The target was a CARD domain-containing protein from Plectus sambesii, possibly a single domain of it: MDELKQKAIKRHYANLVDCMNSLRVMDRLGHLLSLEEMDLIRKLQFTHQERTRELIAILLRKNEELRPFDCFIEALEDTDENHKTIAEAILKTYVCHLLVSSKCCKTFLTTAENMTMVLLSLRGAQERRFQMLEKLNTICKSLNSH

The starting design was an antibody Fv, numbered here sequentially along each chain: VH: QVQLVQSGAEVKKPGASVKVSCKASGYSITDYSLSWVRQAPGQGLEWMGVIKRDGRTKYAQKLQGRVTMTTDTSTSTAYMELRSLRSDDTAVYYCARSFGRALDVWGQGTTVTVSS VL: DIQMTQSPSSLSASVGDRVTITCRASEDVTIRLSWYQQKPGKAPKLLIYAVAILHTGVPSRFSGSGSGTDFTLTISSLQPEDFATYYCQQRRLGYTFGQGTKLEIK

Computed backbone of the complex, before any changes:
């Protein structure tokens, strides 16, 4: 899998380990996964977290030609509304990485802090969001001056 | 390797029906959703509907009641039937595979002409 | 249905030019936006999905940007093979296409 796609998934690793139903998501990956890989995930002695970690490890090792990132995003979206929310966050993280990588120095910077700000929904966090936007504007201006 | 090959051109009279086939090769048709898109002469693209991997369908509101989308997994072929044809149904009809958030593989198109 | 409006409807440009095509949604489509290229007598081809993700085999001179309701497709240095009609599509609700932007040789 492409490095920026891996980075996007790893950004959400804790949420995936805590919240993803790995067996339901895997059931929607039959065109990507071998029967041997699926049998590995189904081992009765695995915890929920161990299954999730193993599934993610398998996906990260898949050949980019198989489009494992797109398969994973679609599998999450098809599982239920909670998984669709996680899929959206992962996809937005990757898109934000692409916008920065295109050398659009005056465009949005994507960092852990940006994605945290987007996901928090910000009840009492508006001050943190404002401070983060100011920091990002400063970083963007610094990159552009070089 | 991934290909969608459609049936040949058709000429129909108003009130008839047309059934366009779309054969998938290089992948299993049950692994992806399939959309149908049409384009009237000199016009833009119009989404007609989708058949999902599980066989559920969703059609464009203006085509509800006139269109049926099906798949035959044994032949890896999708079908779109449009009934009660009118002259404004004259178009090129495309099948397109849905993958991720896009239509990534398109058939060559099938011209349907409706004339009296 | 979500209406998709492209600007301009047509555009004349020379090889080597930088071209920007815009797409506006009548309501928020998040990042569920794709771009297609169509040449006369041919099926559309996917260029970009999820706003900015280049489809496999698409040249790096193509780029996408935007979010929510306002999106752009940019061709950084126009090539002879880039003269075509370009469509945006939202895939949040009803899968509507923009009306198209025809890019012609000046």
């Amino acid at each position: 899998m492409d490095e920026l796609k891996q980075k996007a998934i790893k950004r959400h690793y804790a949420n995936l380990v805590d919240c993803m139903n790995s067996l339901r998501v895997m059931d929607r990956l039959g065109h990507l996964l071998s029967l041997e890989e699926m049998d590995l995930i189904r081992k009765l002695q695995f915890t929920h977290q161990e299954r999730t970690r193993e599934l993610i490890a398998i996906l990260l090792r898949k050949n980019e030609e198989l489009r494992p990132f797109d398969c994973f995003i679609e599998a999450l979206e098809d599982t239920d509304e909670n998984h669709k929310t996680i899929a959206e966050a992962i996809l937005k993280t990757y898109v934000c990485h692409l916008l920065v990588s295109s050398k659009c120095c005056k465009t949005f910077l994507t960092t852990a802090e940006n994605m945290t700000m987007v996901l928090l929904s910000l009840r009492g966090a508006q001050e943190r969001r404002f401070q983060m936007l100011e920091k990002l504007n400063t970083i963007c201006k610094s990159l552009n001056s070089h | 390797q991934v290909q969608l090959v459609q049936s040949g051109a058709e000429v129909k009279k108003p009130g008839a029906s047309v059934k366009v086939s779309c054969k998938a090769s290089g992948y299993s048709i049950t692994d992806y959703s399939l959309s149908w898109v049409r384009q009237a002469p000199g016009q833009g693209l119009e989404w007609m509907g989708v058949i999902k991997r599980d066989g559920r369908t969703k059609y464009a509101q203006k085509l509800q009641g006139r269109v049926t989308m099906t798949t035959d997994t044994s032949t890896s072929t999708a079908y779109m039937e449009l009934r009660s044809l009118r002259s404004d149904d004259t178009a090129v009809y495309y099948c397109a595979r849905s993958f991720g958030r896009a239509l990534d593989v398109w058939g060559q198109g099938t011209t349907v002409t409706v004339s009296s | 249905d979500i209406q998709m409006t492209q600007s301009p409807s047509s555009l004349s440009a020379s090889v080597g030019d930088r071209v920007t095509i815009t797409c506006r949604a009548s309501e928020d489509v998040t990042i569920r936006l794709s771009w297609y290229q169509q040449k006369p007598g041919k099926a559309p081809k996917l260029l970009i999905y999820a706003v900015a993700i280049l489809h496999t085999g698409v040249p790096s001179r193509f780029s996408g940007s935007g979010s929510g309701t306002d999106f752009t497709l940019t061709i950084s240095s126009l090539q002879p093979e880039d003269f075509a009609t370009y469509y945006c599509q939202q895939r949040r609700l009803g899968y509507t296409f923009g009306q198209g932007t025809k890019l012609e040789i000046k």

The site was mostly helical. It included an acidic stretch (D70, E74, E77 and D78, with E88 nearby), a largely hydrophobic patch (L91, Y94, V95, L98 and L99), and two loop residues, H31 and R67. At the outset, heavy-chain R53 and R101 and light-chain R32 formed salt bridges with target acids, while light-chain I31, A50 and I53 lay against the hydrophobic patch. All structures were modeled, and every binding outcome is a prediction drawn from those models, not a measurement.

The first variant carried heavy-chain S98V, and predicted binding was unchanged. Serine at this CDR-H3 position only grazed target E74, and valine did the same. Heavy-chain R101 settled against target E77, but to no evident benefit, so the substitution was not kept.

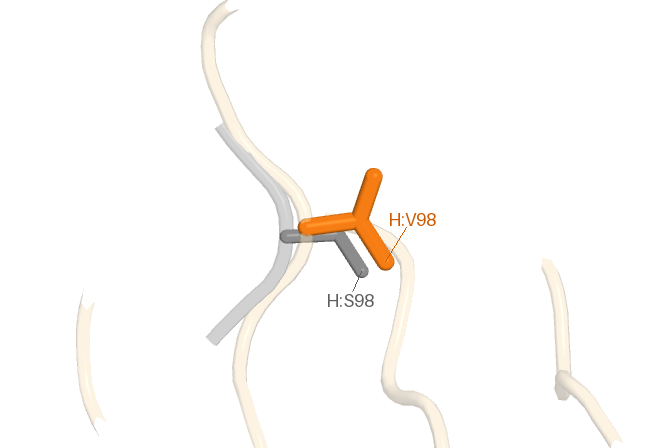
Heavy-chain S98V, with no target residue near enough to draw; close-ups show the old side chain in gray, the new one in orange and target residues in blue. Here and below, any dashes link polar atoms that lie close in one sampled model; the text goes by what most predictions agree on, which may be fewer bonds.

Heavy-chain Y32F together with light-chain I31G sent computed binding sharply down. The tyrosine had rested against target H31, and the isoleucine against target L91 and K92. The variant could not be placed reliably on the target, leaving no new contacts to inspect. Glycine removes a whole hydrophobic side chain and loosens the backbone, which made I31G the likelier cause, although the pairing could not prove it.

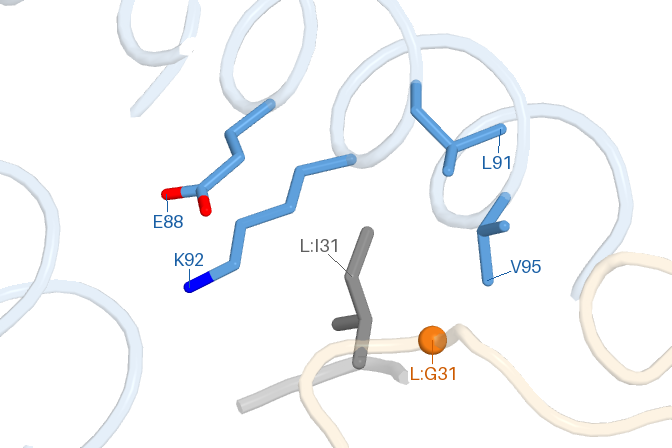
Light-chain I31G, with target E88, L91, K92 and V95.

With heavy-chain D104N, predicted affinity was lower. The aspartate had formed a salt bridge with target R67, which the asparagine only brushed. Since the two side chains are nearly the same shape, the charge was probably what mattered, perhaps all the more because heavy-chain R97 placed another positive charge close to R67.

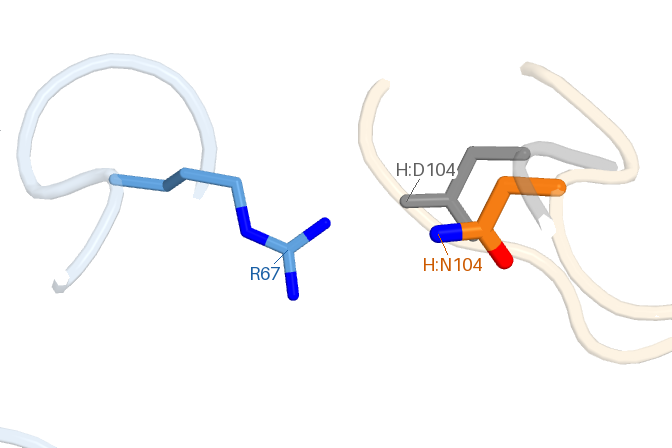
Heavy-chain D104N, with target R67.

Combining heavy-chain D31H with light-chain H55Q left predicted binding about where it was. The new heavy-chain histidine leaned on target H31 as the aspartate had, and the light-chain glutamine stayed at the fringe of target R67, like the histidine before it. The starting design remained the best design so far.

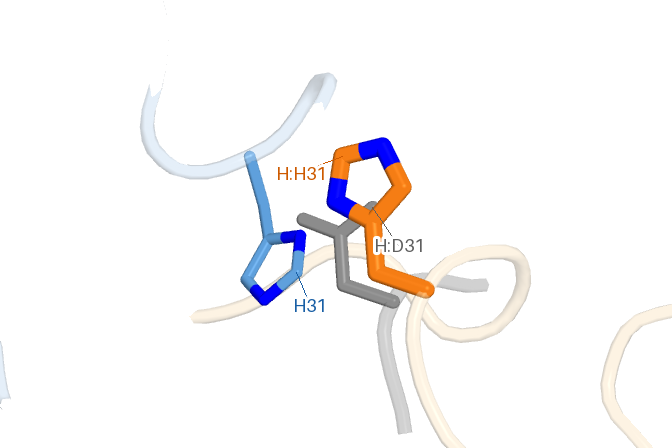
Heavy-chain D31H, with target H31.

Heavy-chain S33K and G100V came next, and predicted binding was improved. S33 had made no lasting contact, whereas the longer, positively charged lysine reached target E74 and D78 and formed salt bridges with both. G100 had only skimmed target E74; valine packed against target D70 and made a backbone hydrogen bond to E74. Either the charge pairing or the closer fit could have contributed, and both substitutions were carried forward.

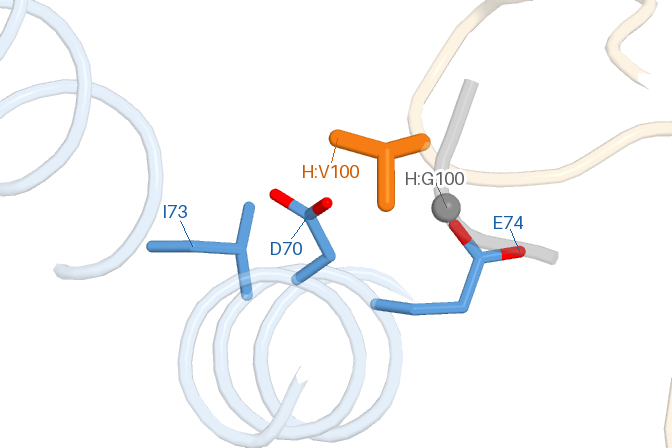
Heavy-chain G100V, with target D70, I73 and E74.

On that background, heavy-chain K33Y reduced predicted binding. Tyrosine offered a hydrogen bond to target D78 in place of the two salt bridges. Nearby, heavy-chain R53 packed against D78 but lost its hydrogen bond to the backbone of target R28, and heavy-chain R101 came close to the like charge of target K84. A neutral ring appeared to serve this acidic surface less well than lysine, so K33 stayed.

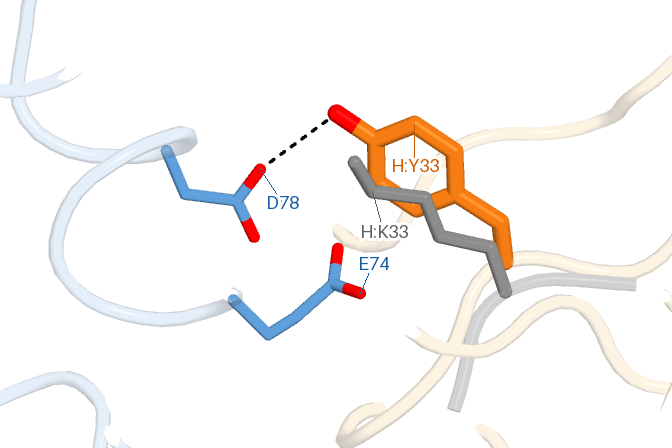
Heavy-chain K33Y, with target E74 and D78.

When heavy-chain Y32F was paired with heavy-chain F99L, computed binding went up. F32 kept the contact with target H31. L99 still lay against target R67, D70 and E74, but gave up the phenylalanine's contact with C71. Heavy-chain V100 gained packing on target I73, while heavy-chain R101 sat near target K84. The smaller leucine may have let CDR-H3 seat better, though the two substitutions were not separated, and both entered the best design so far. That Y32F was tolerated here also pointed toward light-chain I31G as the source of the earlier loss.

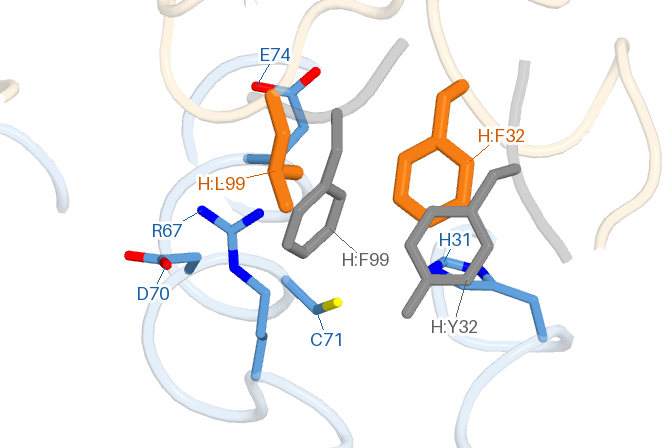
Heavy-chain F99L and Y32F, with target H31, R67, D70, C71 and E74.

A variant with heavy-chain F32L and light-chain R32P had far lower predicted affinity. Leucine no longer held the ring's contact with target H31, and proline lost the arginine's salt bridges to target E77 and E88. Heavy-chain R53 also let go of the target R28 backbone. Heavy-chain R101 picked up packing and a salt bridge with E88, evidently too little to compensate. Proline may additionally have distorted CDR-L1, but with contacts lost on both chains, neither substitution could be singled out.

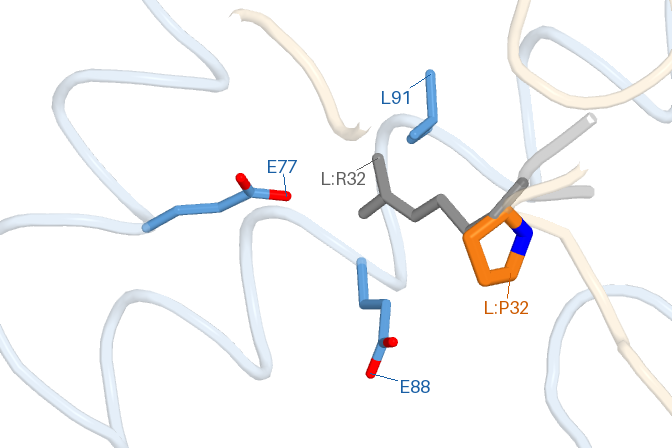
Light-chain R32P, with target E77, E88 and L91.

Heavy-chain L99Y with light-chain Y49L greatly reduced predicted binding. No trustworthy model of the complex emerged, so only the old contacts offered clues. L99 had fitted against target R67, D70 and E74, and Y49, a framework residue, had both packed on D70 and hydrogen-bonded to it. Leucine cannot supply that side-chain bond. Position 99 had already accommodated phenylalanine, so an aromatic ring alone was an unlikely explanation, although tyrosine's added hydroxyl might have fitted poorly.

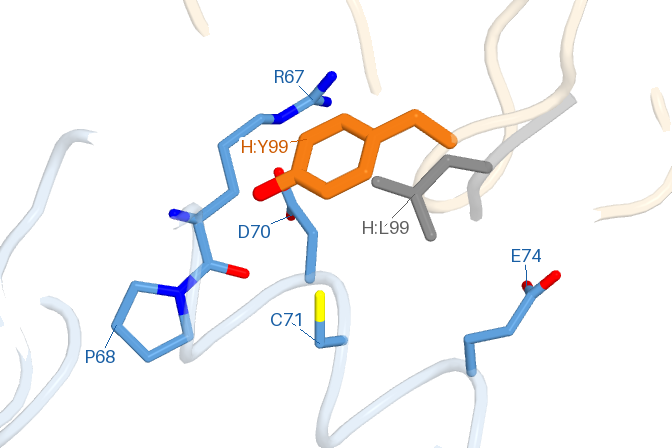
Heavy-chain L99Y, with the variant laid onto the earlier design's pose beside target R67, P68, D70, C71 and E74.

Heavy-chain S98T improved predicted binding and was kept. The contacts did not explain why: threonine, like serine, hardly reached target E74. Valine had made no difference here, albeit in an earlier background, so a branched side chain that retains a hydroxyl may have helped shape the loop. That remained conjecture.

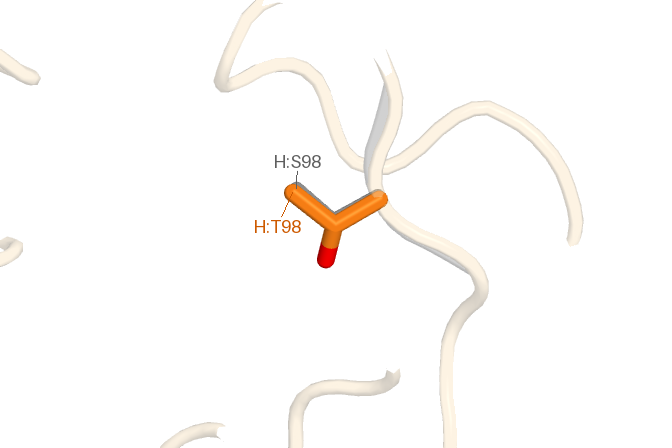
Heavy-chain S98T, with no target residue near enough to draw.

After light-chain T30S, computed binding was essentially unchanged. In the best design so far the threonine made only glancing contact with target E88, and serine formed a hydrogen bond to it. Such a bond may gain little if it merely replaces one to water. T30 was retained.

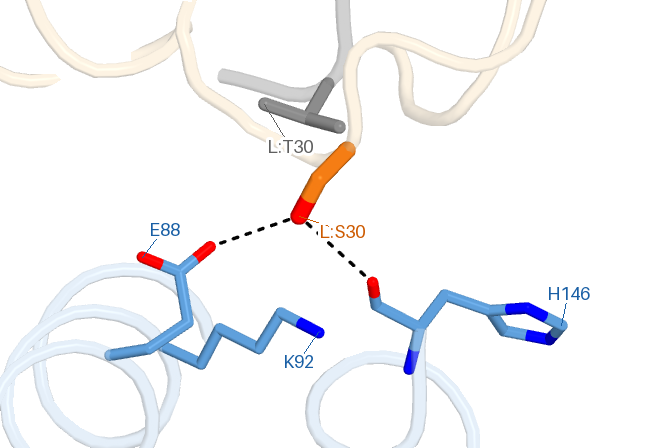
Light-chain T30S, with target E88, K92 and H146.

Predicted affinity was higher with light-chain H55D and R91G. The histidine had been at the margin of target R67, and aspartate turned that into a salt bridge, giving R67 a second acidic partner alongside heavy-chain D104. Neither arginine nor glycine at light-chain 91 made steady contact with the target, while heavy-chain F32 gained packing on target C71. The salt bridge was the most direct explanation, and consistent with neutral glutamine having brought no gain in its own pairing, but an indirect effect of R91G could not be excluded. Both were carried forward.

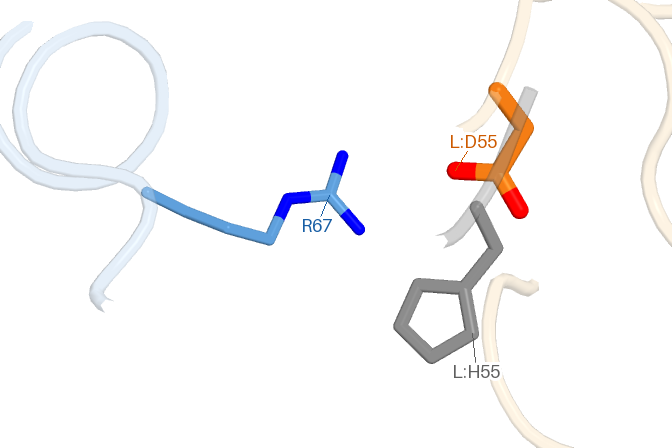
Light-chain H55D, with target R67.

Heavy-chain R101K made no appreciable difference to predicted binding. The arginine had formed a salt bridge with target E77 while sitting close to the positive charge of target K84. Lysine did neither, only grazing E74 and E77, and heavy-chain R53 lost its salt bridge to target D78. Relief of the repulsion may have offset the lost attraction. The arginine stayed.

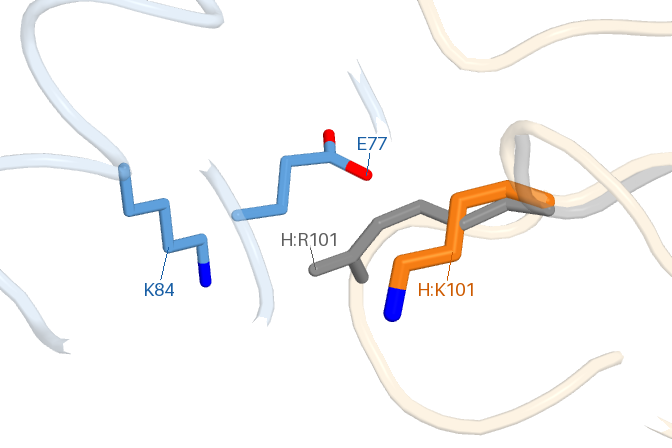
Heavy-chain R101K, with target E77 and K84.

With heavy-chain V100D, computed binding went down. Aspartate preserved the backbone hydrogen bond to target E74 and the packing on D70, and also touched I73, but it put a negative charge close to target D70 and E77. That repulsion probably outweighed a regained salt bridge from heavy-chain K33 to E74 and new packing of heavy-chain L99 on target C71. Valine was retained.

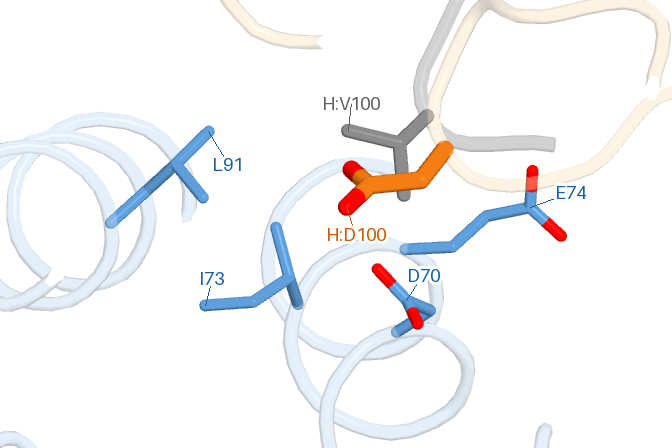
Heavy-chain V100D, with target D70, I73, E74 and L91.

The best design overall carried heavy-chain Y32F, S33K, S98T, F99L and G100V with light-chain H55D and R91G. Its interface was modeled with confidence, and its predicted affinity was far higher than that of the starting design.

Its sequence was: VH: QVQLVQSGAEVKKPGASVKVSCKASGYSITDFKLSWVRQAPGQGLEWMGVIKRDGRTKYAQKLQGRVTMTTDTSTSTAYMELRSLRSDDTAVYYCARTLVRALDVWGQGTTVTVSS VL: DIQMTQSPSSLSASVGDRVTITCRASEDVTIRLSWYQQKPGKAPKLLIYAVAILDTGVPSRFSGSGSGTDFTLTISSLQPEDFATYYCQQGRLGYTFGQGTKLEIK

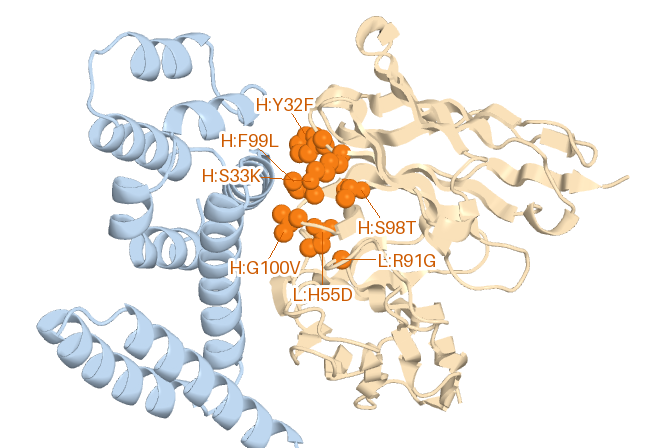
The whole final complex, with the target in pale blue, the binder in pale orange and the side chains that differ from the start as orange spheres.

Taken together, the predictions favored charge matched to each part of the site. Target D78 and E77 were met by basic side chains, the former by heavy-chain K33 and R53 and the latter by light-chain R32 and heavy-chain R101, where lysine served about equally well. Target R67 called for the opposite, with aspartates at heavy-chain 104 and light-chain 55. Between these, the favored design had compact nonpolar residues, heavy-chain L99 and V100, against target D70 and E74, preceded by threonine at 98. It also had aromatic rings at heavy-chain 32, against target H31 and C71, and at light-chain 49, hydrogen-bonding to target R67 and D70. Light-chain I31, A50, A52 and I53 covered the hydrophobic patch, though of these only I31 was varied.

The predictions argued against an acid at heavy-chain 100, and against giving up the charge at heavy-chain 33 or 104. The largest predicted losses all came from paired substitutions, so the evidence there was less specific, but each pair stripped away an established light-chain contact at I31, R32 or Y49, and those side chains looked safest left in place.